# Fitting a minibinder to the quinol monooxygenase YgiN

Target sequence: MKITRHRYTVKPAFVEQNRQNLAEFIAALAATSTPGLSYRVFLEEDGQTFLHLVTSEDDPSAVITGLPSFKKFQSELLASAPVLRPDQVSMSLIATSGESFR

Starting binder, 89 residues: GIVPEGEVVMFKVAVVEDGEEIEYKVILKRYEGEYYIYAWTDNSFAKYFEVTEELAKKVFKFFEKNKKISKEEMDEILEILEKENEKLN

A model of the two together, with the target as the first chain:
Amino acid sequence: MKITRHRYTVKPAFVEQNRQNLAEFIAALAATSTPGLSYRVFLEEDGQTFLHLVTSEDDPSAVITGLPSFKKFQSELLASAPVLRPDQVSMSLIATSGESFR
Amino acid sequence: GIVPEGEVVMFKVAVVEDGEEIEYKVILKRYEGEYYIYAWTDNSFAKYFEVTEELAKKVFKFFEKNKKISKEEMDEILEILEKENEKLN
């Protein structure tokens, strides 16, 4: 099981567009019904910082990069000149009290 | 400088392999005094590279003048960027 975190901050003017692009991307990803893939996106309290939490049993790269909605999301995000550059962190689960993510 | 703080410059580059063209998007960005390059195609995740100002200027000048290059040339550029990124991190 692989756990990856992506975190970035966008300019205020791009927040709504990013939310819409993510809604389209996540809906398309859900429709693929990819086993063992969980993709959650959070907006931090500043209203501008997005955190993606991705858990996968297999490498999801081909599924994700094959989606037109992902291509749009990535291209528009990077062209928007995010305030905080996107970074990616691999993580390990070391403890849990449950499995529920809401 | 070639990019104001917090701004980006984007290049669209045709990369040729065996007579076929693949479009790369290359973004040069400055953030908190550091320079970053992002590169991707329609079928890839973007890769990022933290680079020196000197290398950023070379990349900017190169893509300002070269909108169509071979795959070998792009691979060489990406290798240089990766080595610089590894050195800075």

The site on YgiN has two parts. A helical region presents S61, I64, T65, F70, K71, Q74, S75, L78 and A79, while loops supply K11 and the stretch from A81 to P86. The binder meets them with a sheet rich in aromatic side chains and with the loop between its third and fourth strands. Binder I27, Y38 and W40 gather around target L78, and binder F45 rests against the helical region.

All structures here are predicted, and designs are ranked by a computational score, not by experiment. Each trial is made from the best design so far and compared with it. In the close-ups, the old side chain is gray, the new one orange and the target's residues blue.

## The rim and the loop at binder positions 45 and 46

Trial 1 combines V8N, Y31F and L78M in the binder. V8 packed on target A81, and Y31 packed on target V83 and L84 while hydrogen bonding to the V83 backbone. The binder's own L78, in its second helix, had no steady target contact. The variant ranked about the same and was not kept. N8 only grazes target L78, A79 and A81, and M78 makes no lasting contact. F31 keeps the packing without the hydrogen bond, which suggests that the ring matters more than its hydroxyl.

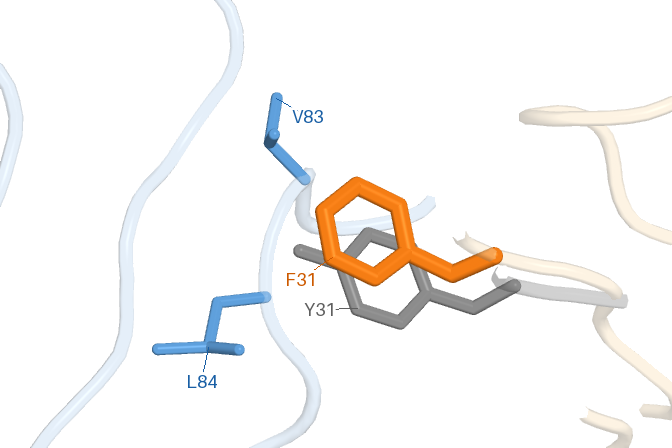
Binder Y31F with target V83 and L84. Here and below, any dashes link polar atoms that lie close in one sampled model; the text counts only contacts that most of the models share.

Trial 2 makes K29L, F45T and A46N. Binder K29 donated a hydrogen bond to the backbone of target P82, F45 packed on target S61, I64, T65 and F70, and the backbone of A46 bonded to target Q74. The variant ranked far worse, with no confident pose from which to read new contacts. Threonine probably cannot cover the surface that a phenyl ring did, but the three effects cannot be separated.

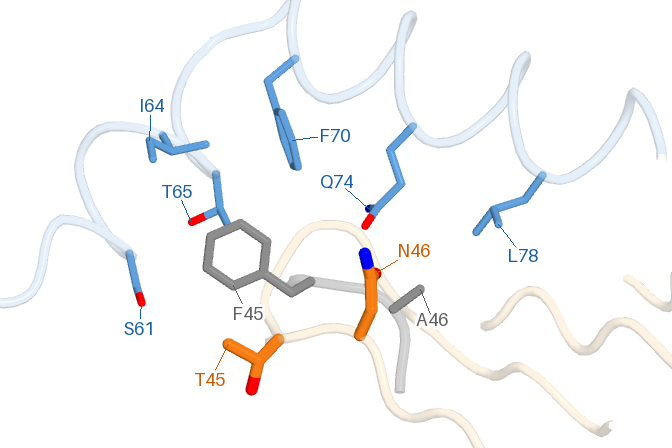
Binder F45T and A46N, laid onto the earlier design's pose, with target S61, I64, T65, F70, Q74 and L78.

Trial 3 tests A46M alone, at the binder residue whose backbone bonded to target Q74. It ranked far worse, and the binder could not be placed reliably. Methionine has the same backbone groups as alanine, so the side chain is the likely problem. A backbone hydrogen bond requires a close approach, which may leave room for little more than a methyl group.

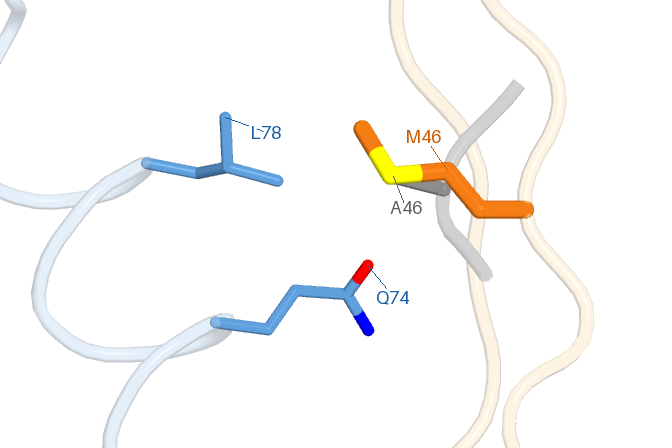
Binder A46M, laid onto the earlier design's pose, with target Q74 and L78.

Trial 4 makes N89Q at the binder's C terminus, which had no steady contact with the target. The ranking was about the same, and the starting design stayed in place. Q89 forms no contact either, so lengthening this amide by one carbon appears to matter little.

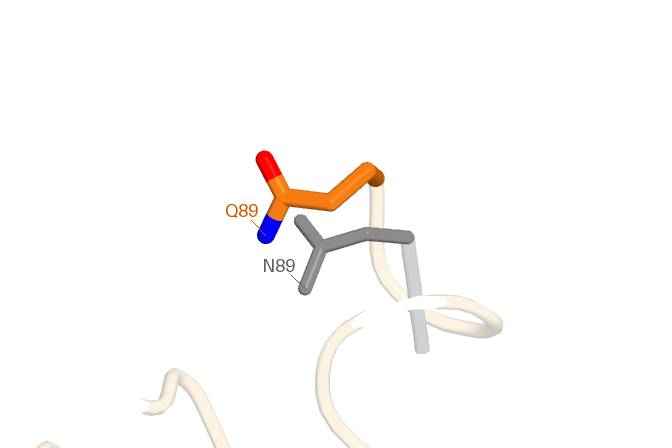
Binder N89Q, with no target residue close enough to be drawn.

Trial 5 joins Y31A and Y36R to A46M. Binder Y31 lay on target V83 and L84, Y36 packed on target R85, and A46 bonded to target Q74. The variant ranked far worse and had no dependable pose. Losing two rings and putting a positive charge near target R85 could both be costly, but A46M had this effect by itself, so little can be learned about the other edits.

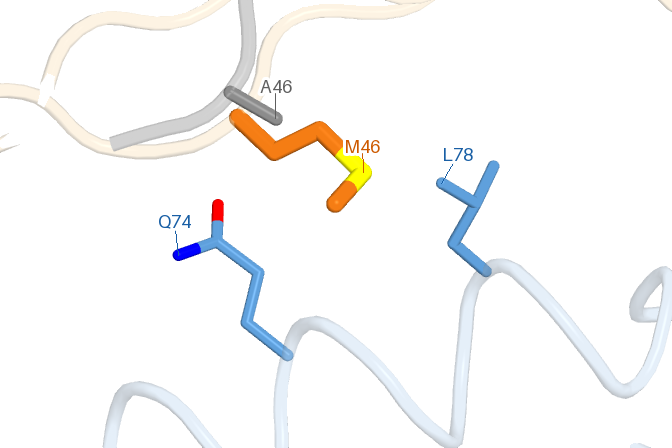
Binder A46M with target Q74 and L78.

Trial 6 combines M10K, F45V and A46M. Binder M10, on the first strand, had no steady target contact, whereas F45 and A46 held the loop against the target's helical region. The design ranked far worse, and its placement was uncertain. Valine is hydrophobic but has much less reach than phenylalanine. Even so, A46M is again enough to account for the result.

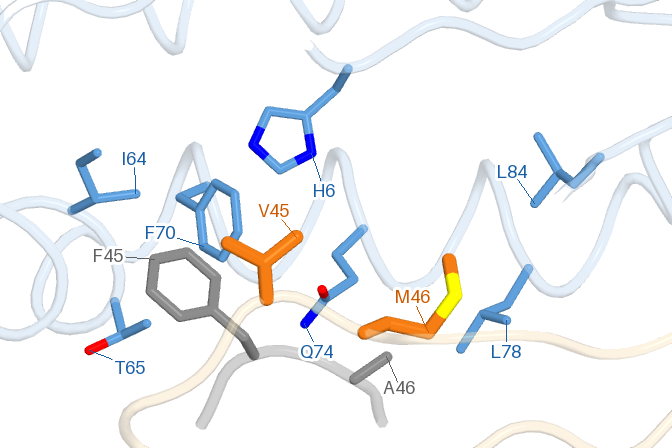
Binder F45V and A46M with target H6, I64, T65, F70, Q74, L78 and L84.

Trial 7 introduces Y38K, F45Y and A46V. Binder Y38 packed on target L78 and P86, F45 on the patch around target I64 and F70, and A46 bonded to target Q74. This variant ranked far worse, with no trustworthy pose. Lysine brings charge to a nonpolar contact, tyrosine adds a hydroxyl that would need a partner, and valine branches right beside the backbone. Any of these might be responsible.

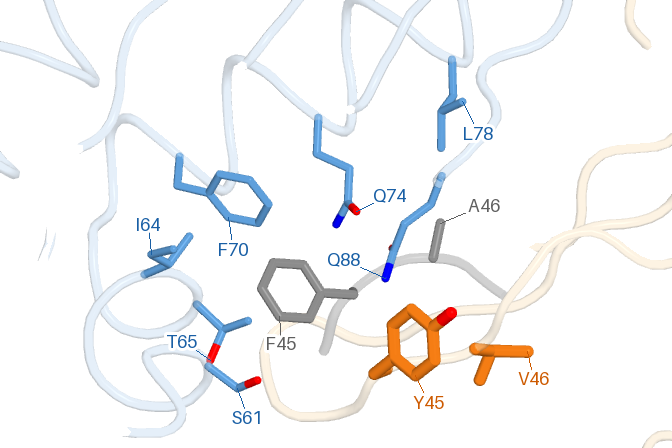
Binder F45Y and A46V, laid onto the earlier design's pose, with target S61, I64, T65, F70, Q74, L78 and Q88.

## The aromatic side chains at the center

Trial 8 makes the single change W40T on the binder's third strand, where tryptophan packed on target S75 and L78. It ranked far worse, and the prediction settled on no confident arrangement. Threonine generally suits a strand, so the likelier cause is the loss of the broad indole surface that lay against the target helix.

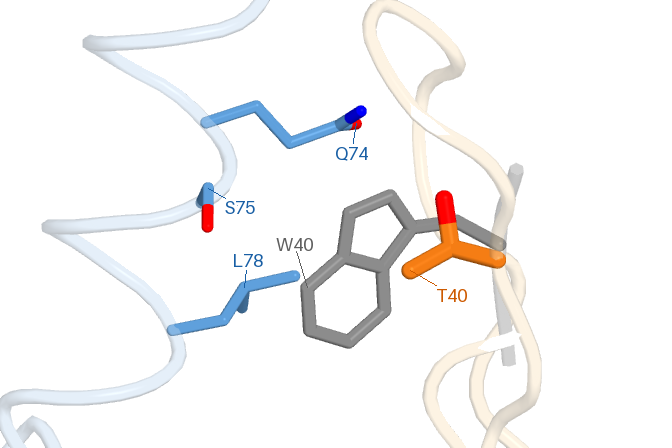
Binder W40T, laid onto the earlier design's pose, with target Q74, S75 and L78.

Trial 9 isolates F45S, removing the binder ring that touched target S61, I64, T65 and F70. The variant ranked far worse and could not be positioned with confidence. A small polar serine would leave this largely nonpolar patch uncovered. The result points to F45 as an anchor in its own right, since the earlier replacements all came with a change at position 46.

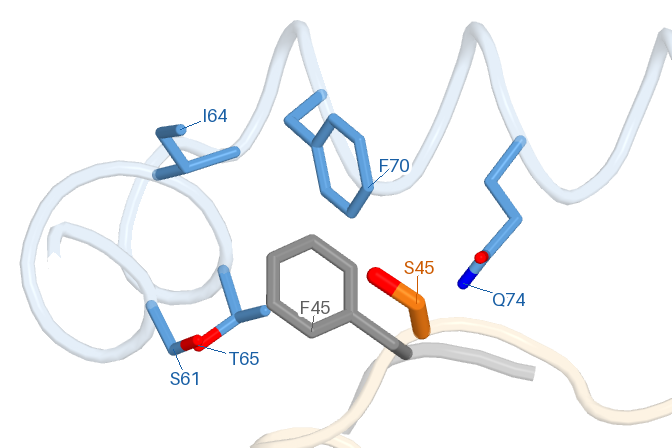
Binder F45S with target S61, I64, T65, F70 and Q74.

Trial 10 combines Y38M, W40K and D42R. Binder Y38 and W40 both packed on target L78, also reaching P86 and S75 respectively, while D42 barely touched target T65 and K71. The design ranked far worse, with no reliable pose. Losing the indole fits the W40T result, and an arginine near target K71 could add repulsion, although neither effect is isolated here.

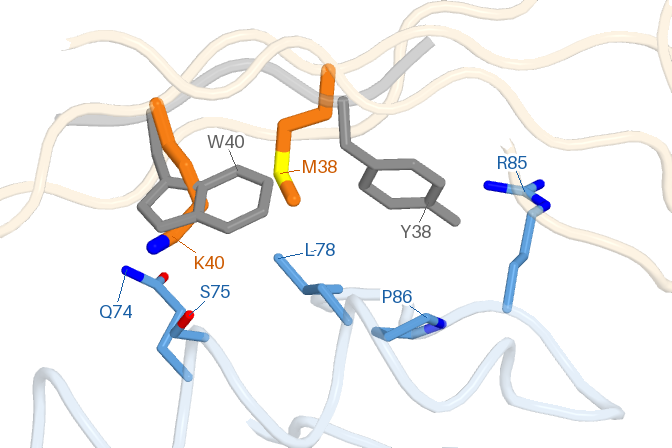
Binder Y38M and W40K, laid onto the earlier design's pose, with target Q74, S75, L78, R85 and P86.

Trial 11 makes A46L, Y48V and K61E. Binder A46 bonded to target Q74, Y48 both packed on and hydrogen bonded to target R85, and K61 in the binder's first helix had no steady target contact. The variant ranked far worse and gave no confident complex. Crowding by leucine is a plausible cause, as every larger residue tried at position 46 appeared in a design that ranked far worse.

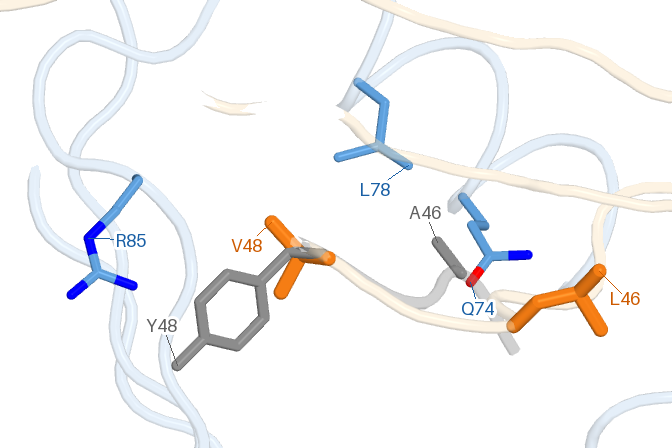
Binder Y48V and A46L, laid onto the earlier design's pose, with target Q74, L78 and R85.

## The strands beside the target's A81 to P86 loop

Trial 12 brings together P4K, K29A and Y31F. Binder P4 had no steady target contact. K29 and Y31 bonded to the backbones of target P82 and V83, and Y31 also packed on V83 and L84. The variant ranked better and became the new best. Neither K4 nor A29 contacts the target steadily, and F31 packs on V83. Elsewhere, binder Y48 gains packing on target P86 and binder Y36 loses its packing on R85. The two lost hydrogen bonds seem dispensable, perhaps because bonds at an exposed edge compete with water. The contacts do not show which edit helped.

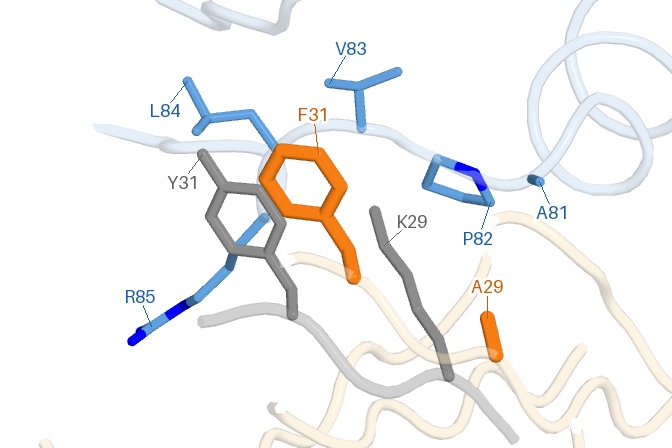
Binder Y31F and K29A with target A81, P82, V83, L84 and R85.

Trial 13 tests Y36F, at a binder tyrosine that now barely touched target R85. It ranked about the same and was not adopted. F36 does pack on R85, as aromatic rings often do against arginine. The hydroxyl therefore looks unnecessary, but restoring this contact was not enough to lift the ranking.

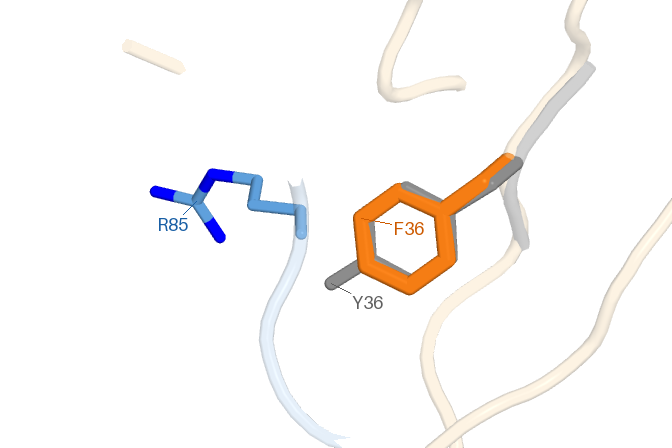
Binder Y36F with target R85.

Trial 14 combines T41D, Y48A and N89Q. Of these binder residues, only Y48 had a steady contact, packing on target P86. The design ranked better and took over as the best. None of the new side chains contacts the target steadily, but binder V8 now packs on target A79 and binder Y36 returns to R85. Removing a bulky ring may let the sheet settle differently, or the added negative charge may suit a site containing K71 and R85. N89Q did little alone earlier, while the other two edits remain unseparated.

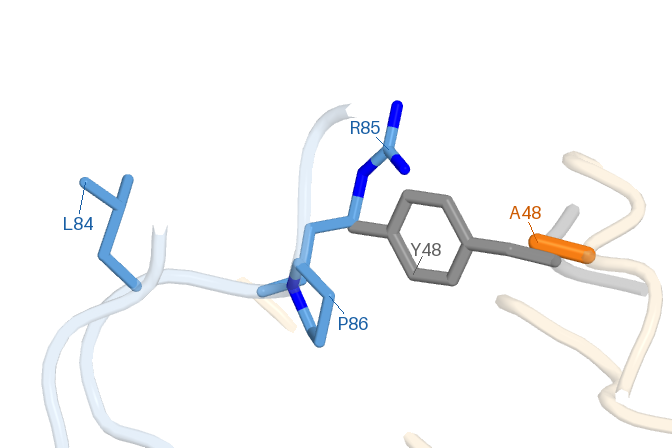
Binder Y48A with target L84, R85 and P86.

Trial 15 makes E50Q on the binder's fourth strand, where glutamate had no steady target contact. It ranked far worse. Q50 makes no contact either, yet binder Y36 loses its packing on target R85 and binder N43 its hydrogen bond to target K71. Local contacts do not explain so large a drop. Because the edit mainly removes a charge, E50 may contribute through longer-range attraction or by steadying the binder itself.

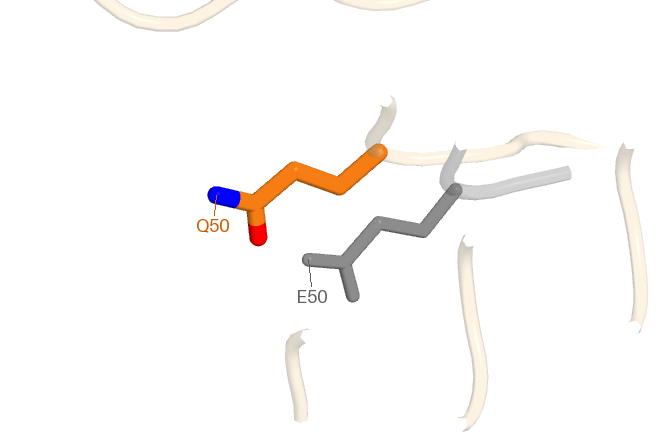
Binder E50Q, with no target residue close enough to be drawn.

## The hydrophobic face and its border

Trial 16 makes F31M, W40Y and F45W. Binder F31 by now packed on target V83, L84 and R85, W40 on S75 and L78, and F45 on S61, I64, T65 and F70. The variant ranked far worse, and no pose was predicted with confidence. Positions 40 and 45 are still aromatic, so ring size and shape may matter there, although the loss of the ring at 31 could also contribute.

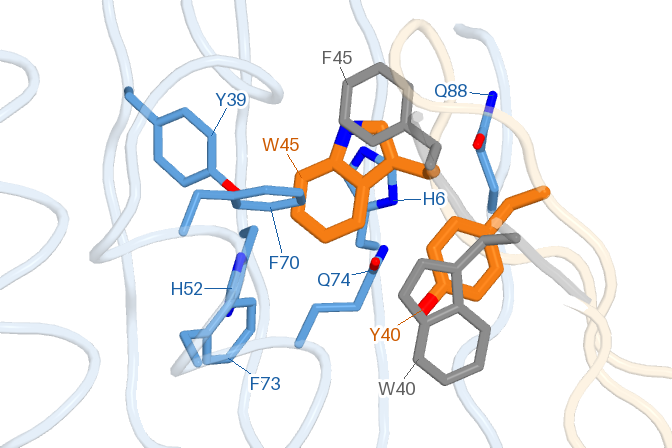
Binder F45W and W40Y with target H6, Y39, H52, F70, F73, Q74 and Q88.

Trial 17 tests V8N alone, at a binder loop residue that packed on target A79 and A81. It ranked better and became the new best. N8 keeps the packing on A81 and hydrogen bonds to the backbone of target L78. An amide can donate to an exposed carbonyl near the end of a helix, which valine's side chain cannot do. In trial 1 the same asparagine only grazed the target, so its benefit probably depends on the rest of the design.

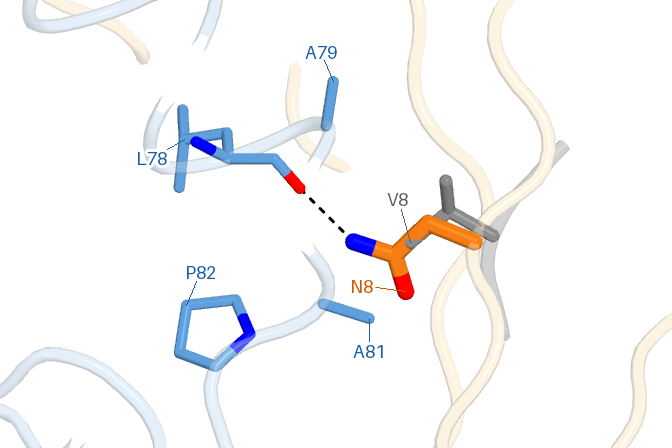
Binder V8N with target L78, A79, A81 and P82.

## The resulting complex

The design from trial 17 is the overall best. It ranked far better than the start, has a confidently predicted interface, and carries P4K, V8N, K29A, Y31F, T41D, Y48A and N89Q.

Final binder: GIVKEGENVMFKVAVVEDGEEIEYKVILARFEGEYYIYAWDDNSFAKAFEVTEELAKKVFKFFEKNKKISKEEMDEILEILEKENEKLQ

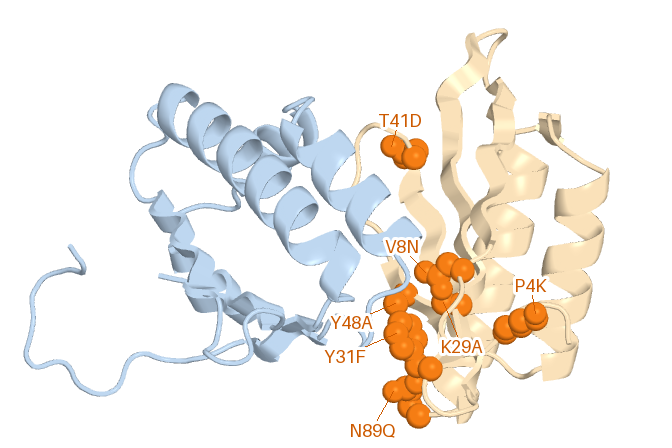
The whole final complex, with the target pale blue, the binder pale orange and the side chains that differ from the start as orange spheres.

## What this target wants from a binder

The predictions favor a hydrophobic center with tryptophan at binder position 40, against target S75 and L78, and phenylalanine at 45, against target S61, I64, T65 and F70. Binder I27 and Y38 complete the packing around target L78. Alanine is favored at 46, where its backbone and that of binder S44 bond to target Q74.

Polar contacts surround this center. Binder N8 bonds to the backbone of target L78, binder K25 to target S75, and the backbone of binder G6 to target K11. Binder D42 forms a salt bridge with target K71, and binder N43 bonds to both K71 and T65. Among these, only position 8 was tested alone. Along the target's loop, rings at binder positions 31 and 36 pack on L84 and R85 with no apparent need for hydroxyls, and alanine is accepted at 29 and 48.

The changes to avoid are small polar replacements for binder W40 or F45, added bulk at position 46, and neutralizing E50, which mattered to the ranking even without a steady contact with the target.